# A nanobody against an archaeal FlaD/E domain

The nanobody studied here covers a mostly helical surface of an archaeal flagella protein containing a FlaD/E domain. Aromatic and aliphatic side chains form the middle of this surface, and charged ones line its rim.

Target sequence: MSAEGEDRDARIEALGDRAREERERFDPPSDPDERALSYLREGLWPVLAVYIEARSSGERLSRAEHAALEDALNEWLELYALCYGVGIDSEFSVRETAELFVETHNIRDTAQLLTHVPARR

Starting nanobody: QVQLVESGGGLVQPGGSLRLSCAASGSLFSLNGMGWYRQAPGKQRELVAHITSKGTTNYADSVKGRFTISRDNAKNTVYLQMNSLKPEDTAVYYCNEDPSQSWEVVALFIDAFGSWGQGTQVTVSS

Predicted structure:
């Protein structure tokens, strides 16, 4: 296992652990936009960064790494939606989410387009 | 939750030096890259310096040899030492926690959040 692989595994594990911790102590925020942005900054974008890095460097994610990234992705999207009082059953693919992020260049737009939270209408 | 606080900007003569600091409060600091960015009036924001979680550094060509990025994981702090400052270095400087360890990825997605903090003003004027 390369030094990059060990570092990547630690990053994925930490992202999943942090999402679980946040879920366990989640309390509806007084400022949904501020909290939602923090979850995107601390959770969603880091998950996508791991995926995009692996794809651009030519290193392949293992099945276990890919599954763990997708689990973390969806936990962070559920937390994001909870900031606005919306429960979602999030089952997005990390690949499709990353592709959308590459198109938008904007993590907030990506989350909103995927989840439809908050409603734009 | 990660909060980032930039400090250390000011007014300085050409050829002078400044040291910027960026304190973070997140538990994932040691696993993330850190970057310094700047935006001059009327210009696009640019990545100036980046340091990986393992301490590897990269710099924009315009500052290479004059600026040094460093990190102190024990203090959750990243620094930018700016030497031999020039008028063209005048800008608001921002730090950011960069989840990617790749300069190319970070530089491509500079505006991923669509918003930035207040930053710290650096003015180089004779």
């Amino acid at each position: 296992m390369s030094a990059e692989g060990e570092d990547r595994d630690a990053r994925i594990e930490a992202l999943g652990d942090r999402a679980r911790e946040e879920r366990e102590r989640f309390d509806p925020p007084s400022d949904p936009d501020e909290r939602a942005l923090s979850y995107l900054r601390e959770g969603l974008w880091p998950v996508l960064a791991v995926y995009i890095e692996a794809r651009s460097s030519g290193e392949r994610l293992s099945r276990a790494e890919h599954a763990a990234l997708e689990d973390a992705l969806n936990e962070w999207l559920e937390l994001y939606a909870l900031c606005y009082g919306v429960g979602i059953d999030s089952e997005f693919s990390v690949r499709e989410t990353a592709e959308l992020f590459v198109e938008t260049h904007n993590i907030r737009d990506t989350a909103q387009l995927l989840t439809h939270v908050p409603a734009r209408r | 939750q990660v909060q980032l606080v930039e400090s250390g900007g000011g007014l300085v003569q050409p050829g002078g030096s400044l040291r910027l600091s960026c304190a973070a409060s997140g538990s994932l600091f040691s696993l993330n890259g850190m970057g310094w960015y700047r935006q001059a009036p009327g210009k696009q924001r640019e990545l100036v310096a980046h340091i990986t979680s393992k301490g590897t550094t990269n710099y924009a060509d315009s500052v290479k040899g004059r600026f040094t990025i460093s990190r102190d994981n024990a203090k959750n702090t990243v620094y930018l030492q700016m030497n031999s400052l020039k008028p063209e270095d005048t800008a608001v400087y921002y730090c950011n926690e960069d989840p990617s360890q790749s300069w190319e990825v970070v530089a491509l997605f500079i505006d991923a959040f669509g918003s930035w903090g207040q930053g710290t003003q650096v003015t180089v004027s004779s």

Residues are numbered sequentially along each chain, without an antibody numbering scheme. At the start, the binder's CDR3 loop makes most of the contacts, reaching from the target's Arg11 and Glu53 across Trp45 to Phe101 and Ile107. All structures and effects are computer predictions, unconfirmed by experiment. Each step is compared with the working design, the best one so far.

## The edges of the interface

The first step changes the binder's leucine 28 to lysine, leucine 31 to threonine and aspartate 111 to glycine, and scores far below the starting design. The original residues only graze the target: the leucines near Leu15, Glu42, Arg11 and Ala14, the aspartate near His105. The variant has no reliable pose, and such light contacts do not explain why.

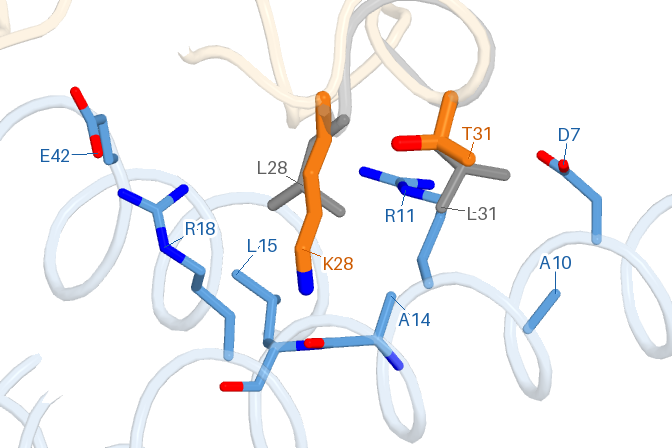
Leucine 28 to lysine and leucine 31 to threonine, overlaid on the earlier pose near the target's Arg11, Leu15 and Glu42, with old side chains gray, new ones orange and target residues blue. The close-ups each come from a single predicted structure, whose polar contacts are dashed; the discussion ignores those that don't recur across predictions.

Replacing leucine 108 with aspartate and serine 115 with glycine is expected to hurt. The old side chains just brush the target's His105 and Leu37, respectively, yet the model cannot place the variant confidently. Neither replacement can be blamed individually, and the starting design stays.

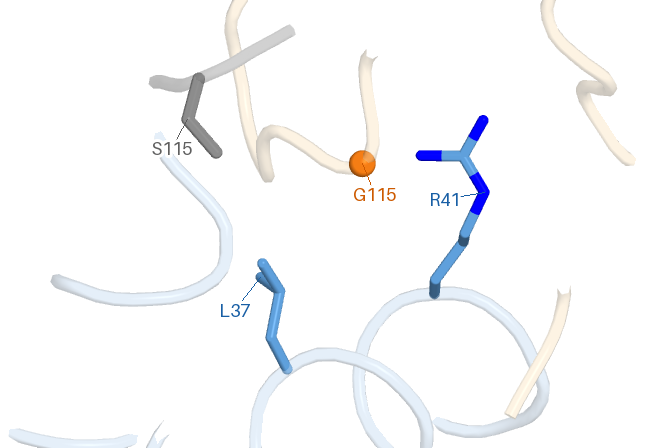
Serine 115 to glycine, overlaid on the earlier pose near the target's Leu37 and Arg41.

## CDR3 around the target's Trp45

Changing proline 99 to alanine, leucine 108 to glutamine and alanine 112 to valine is predicted to stabilize the complex greatly, and all three enter the working design. The binder's Val112 keeps a backbone hydrogen bond with the target's Ile107 and extends its packing from Phe101 to Trp45 and Ile107, plausibly filling hydrophobic space. The binder's Ala99 still touches the target's Pro46 but gives up Trp45 and Ala49, while position 108 remains peripheral. Nearby, the binder's Asp98 gains a hydrogen bond to the target's Trp45.

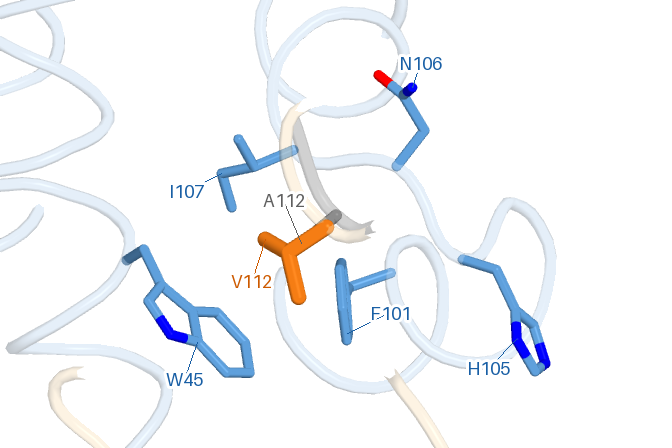
Alanine 112 to valine beside the target's Trp45, Phe101 and Ile107.

Returning alanine 99 to proline makes the design far less likely to bind, by the model. Proline regains contact with the target's Trp45 and Ala49, so more contact need not mean a better fit. This reversal shows that the alanine matters in the working design, perhaps because the ring crowds the site or constrains the loop.

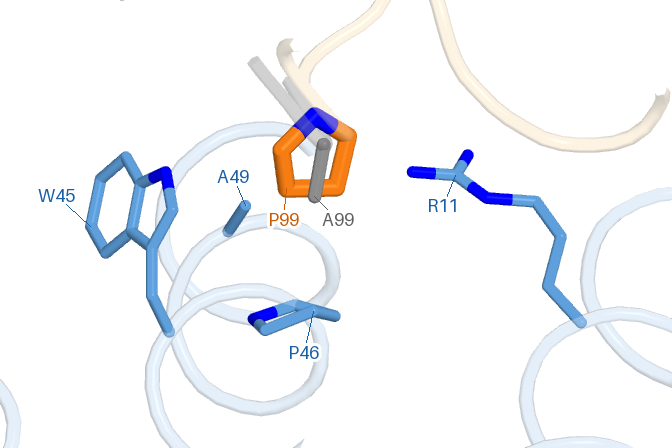
Alanine 99 to proline near the target's Trp45, Pro46 and Ala49.

Alanine 99 to valine also scores far below the working design. Alanine rests against the target's Pro46, with its backbone hydrogen bonded to Arg11, whereas valine yields no dependable pose. Since valine has no ring, size becomes the likelier common explanation.

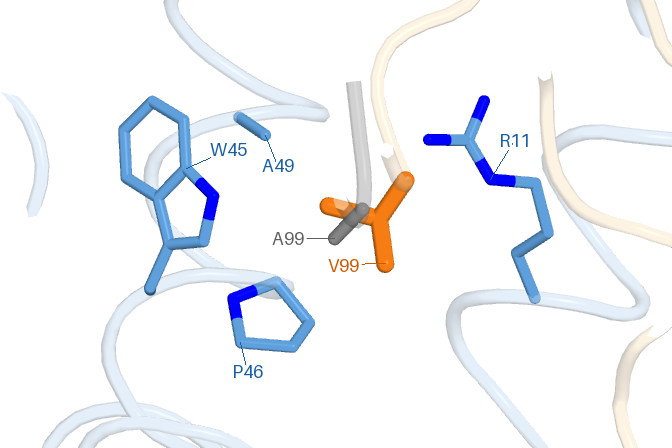
Alanine 99 to valine near the target's Arg11, Trp45 and Pro46.

Serine 100 to alanine is expected to help and is carried forward. The serine's hydrogen bond to the target's Glu53 disappears, and alanine lies lightly against Trp45, Ala49 and Glu53. The backbone of the binder's Ser102 now bonds to that glutamate, which may compensate for the lost hydroxyl.

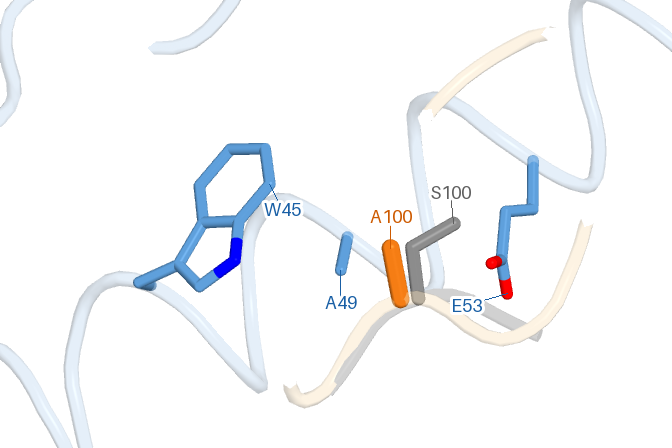
Serine 100 to alanine near the target's Trp45, Ala49 and Glu53.

Phenylalanine 109 to valine is predicted to destabilize the complex severely. The ring lies against the target's Phe101, Val102 and His105, and without it no pose is convincing. Valine is hydrophobic too, but probably too short to span this patch.

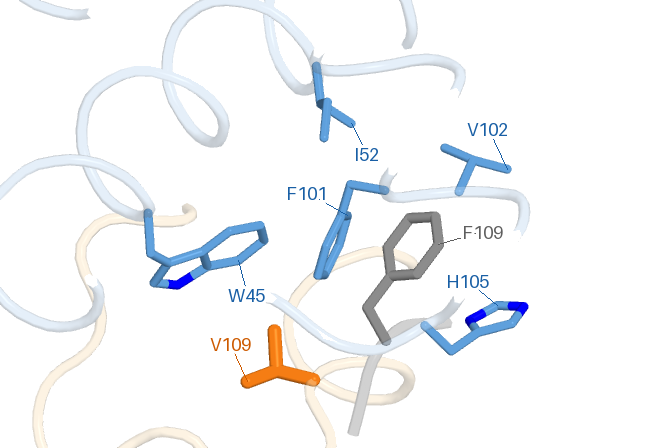
Phenylalanine 109 to valine near the target's Phe101, Val102 and His105.

Shortening glutamine 101 to asparagine scores far below the working design. Both residues bond to the target's Glu53 through their backbone, but the binder's neighboring Ser102 loses its packing against that glutamate. The loop may be subtly disturbed, though the contacts hardly account for so large an effect.

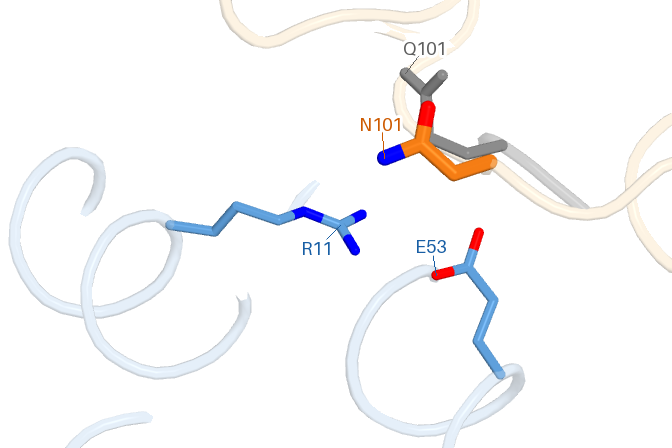
Glutamine 101 to asparagine near the target's Arg11 and Glu53.

With alanine 100 changed to valine, the design is much less likely to bind, by the model. Valine presses more closely on the target's Trp45 and Ala49. However, the binder's Ser102 loses its hold on the target's Glu53, and the binder's Phe113 leaves the target's Leu40. The branched side chain seems to gain local packing at the expense of the loop's overall seating.

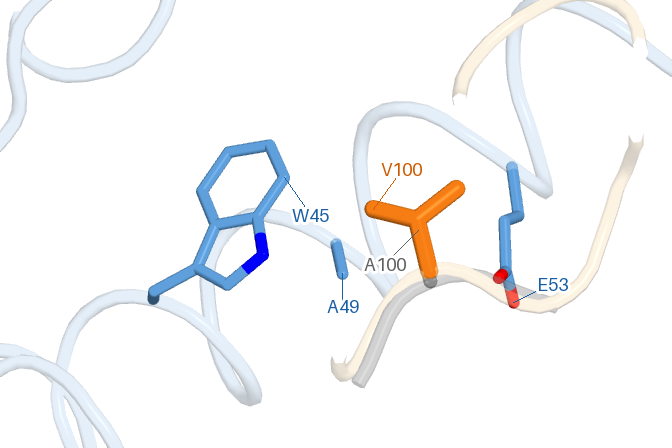
Alanine 100 to valine beside the target's Trp45, Ala49 and Glu53.

## The hydrophobic center and its charged rim

The next step combines alanine 99 to tyrosine, valine 105 to leucine and phenylalanine 113 to tryptophan, and is expected to hurt badly. On the target, the tyrosine reaches Arg11, Leu15 and Val50, and the leucine adds Ala49. The tryptophan keeps Arg41 and Trp45 but loses Leu37, Leu40 and Ile107. The backbone bond between the binder's Val112 and the target's Ile107 also breaks. Together, the larger side chains appear to unseat this end of the loop.

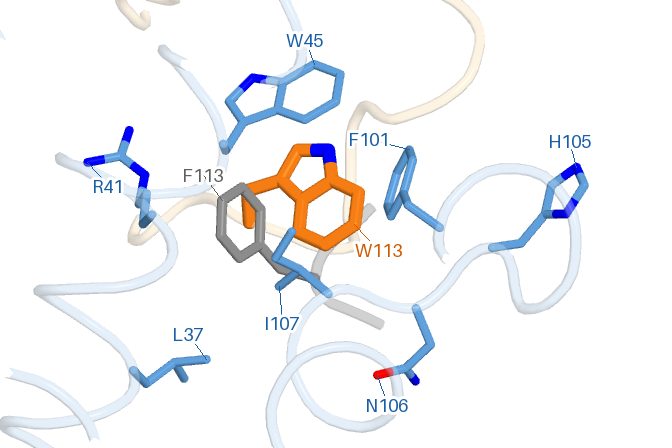
Phenylalanine 113 to tryptophan near the target's Leu37, Arg41, Trp45 and Ile107.

Alanine 99 to lysine, serine 102 to glycine and phenylalanine 113 to leucine together score far below the working design. The original residues touch the target's Pro46, Glu53 and the patch around Leu40, respectively. The variant's placement is too uncertain to interpret, although the result agrees with a size limit at the binder's position 99.

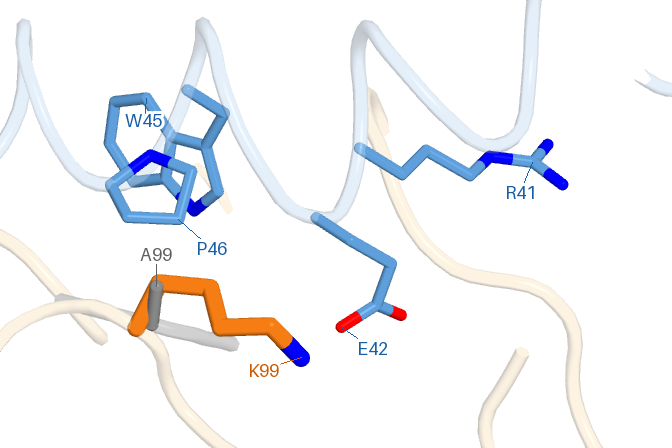
Alanine 99 to lysine near the target's Trp45 and Pro46.

Pairing lysine 54 to tyrosine with glutamine 101 to aspartate is predicted to destabilize the complex strongly. The lysine's salt bridge with the target's Asp7 vanishes, and tyrosine finds no lasting partner. The aspartate gains a salt bridge with the target's Arg11 but sits close to the similarly charged Glu53. The lost bridge, repulsion or the shorter side chain at 101 could each contribute.

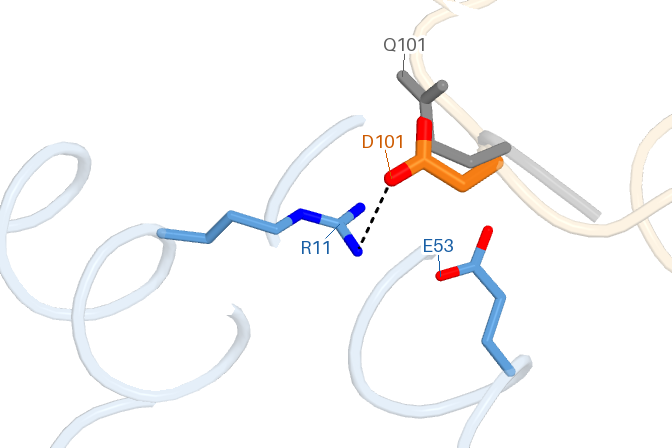
Glutamine 101 to aspartate near the target's Arg11 and Glu53.

Alanine 99 to isoleucine leaves the design far less likely to bind, by the model. Isoleucine reaches beyond the target's Pro46 to Arg11, Leu15 and Val50, and the nanobody shifts. The binder's Val105 loses the target's Ile52, and the backbone bond to the target's Ile107 breaks. Bulk here again appears to compromise the fit.

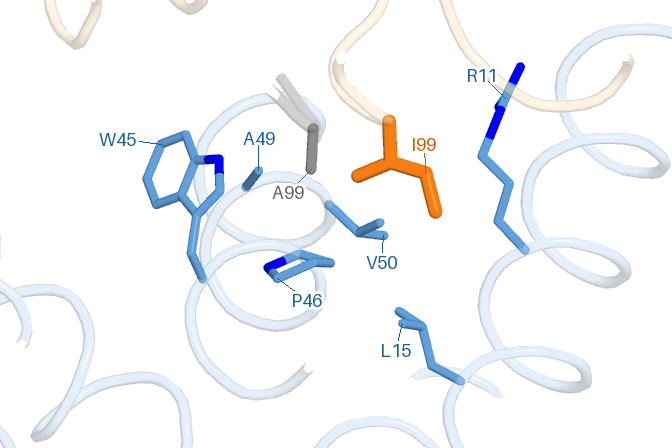
Alanine 99 to isoleucine among the target's Arg11, Leu15, Pro46 and Val50.

Asparagine 96 to aspartate with aspartate 111 to glycine scores below the working design. By now position 96 has no stable target contact, and aspartate adds none, while position 111 only skims the target's His105 with either residue. The contacts leave this decline unexplained.

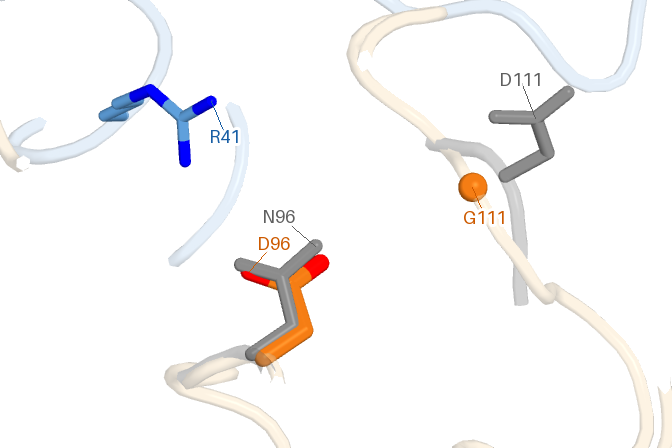
Asparagine 96 to aspartate and aspartate 111 to glycine, with the target's Arg41.

Leucine 31 to glutamate with serine 115 to threonine is predicted to stabilize the complex, and both are kept. The leucine has no steady partner, whereas glutamate forms a salt bridge with the target's Arg18. Threonine preserves the serine's hydrogen bond to the target's Arg41. The new charge pair is a plausible cause, but neither replacement is tested alone.

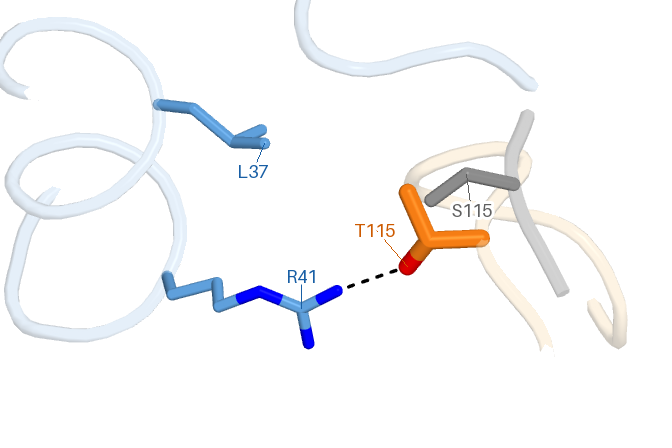
Serine 115 to threonine near the target's Leu37 and Arg41.

## The whole interface

This last working design is the best overall and scores far above the start, with a confidently predicted interface. It carries Glu31, Ala99, Ala100, Gln108, Val112 and Thr115.

Final nanobody: QVQLVESGGGLVQPGGSLRLSCAASGSLFSENGMGWYRQAPGKQRELVAHITSKGTTNYADSVKGRFTISRDNAKNTVYLQMNSLKPEDTAVYYCNEDAAQSWEVVAQFIDVFGTWGQGTQVTVSS

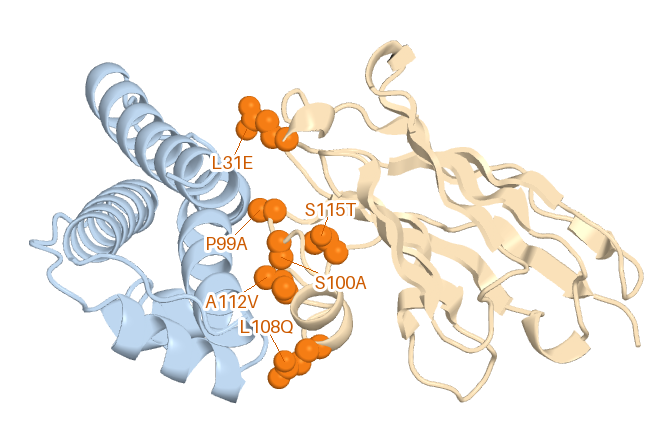
The final complex, with the target pale blue, the binder pale orange and side chains that differ from the start as orange spheres.

The predictions favor a binder whose Val105, Phe109, Val112 and Phe113 cover the target's hydrophobic surface around Leu40, Trp45, Ile52, Phe101 and Ile107. The aromatic ring at 109 appears especially important. Alanine is preferred at the binder's positions 99 and 100, and glutamine at 101, in a stretch whose backbone bonds to the target's Glu53.

At the rim, the favored design pairs its Lys54 and Glu31 with the target's Asp7 and Arg18, and offers a hydroxyl at 115 to the target's Arg41. The predictions argue against enlarging the binder's positions 99 or 100, shortening 101 or 109, and gaining local packing at the cost of the backbone bonds to the target's Glu53 and Ile107.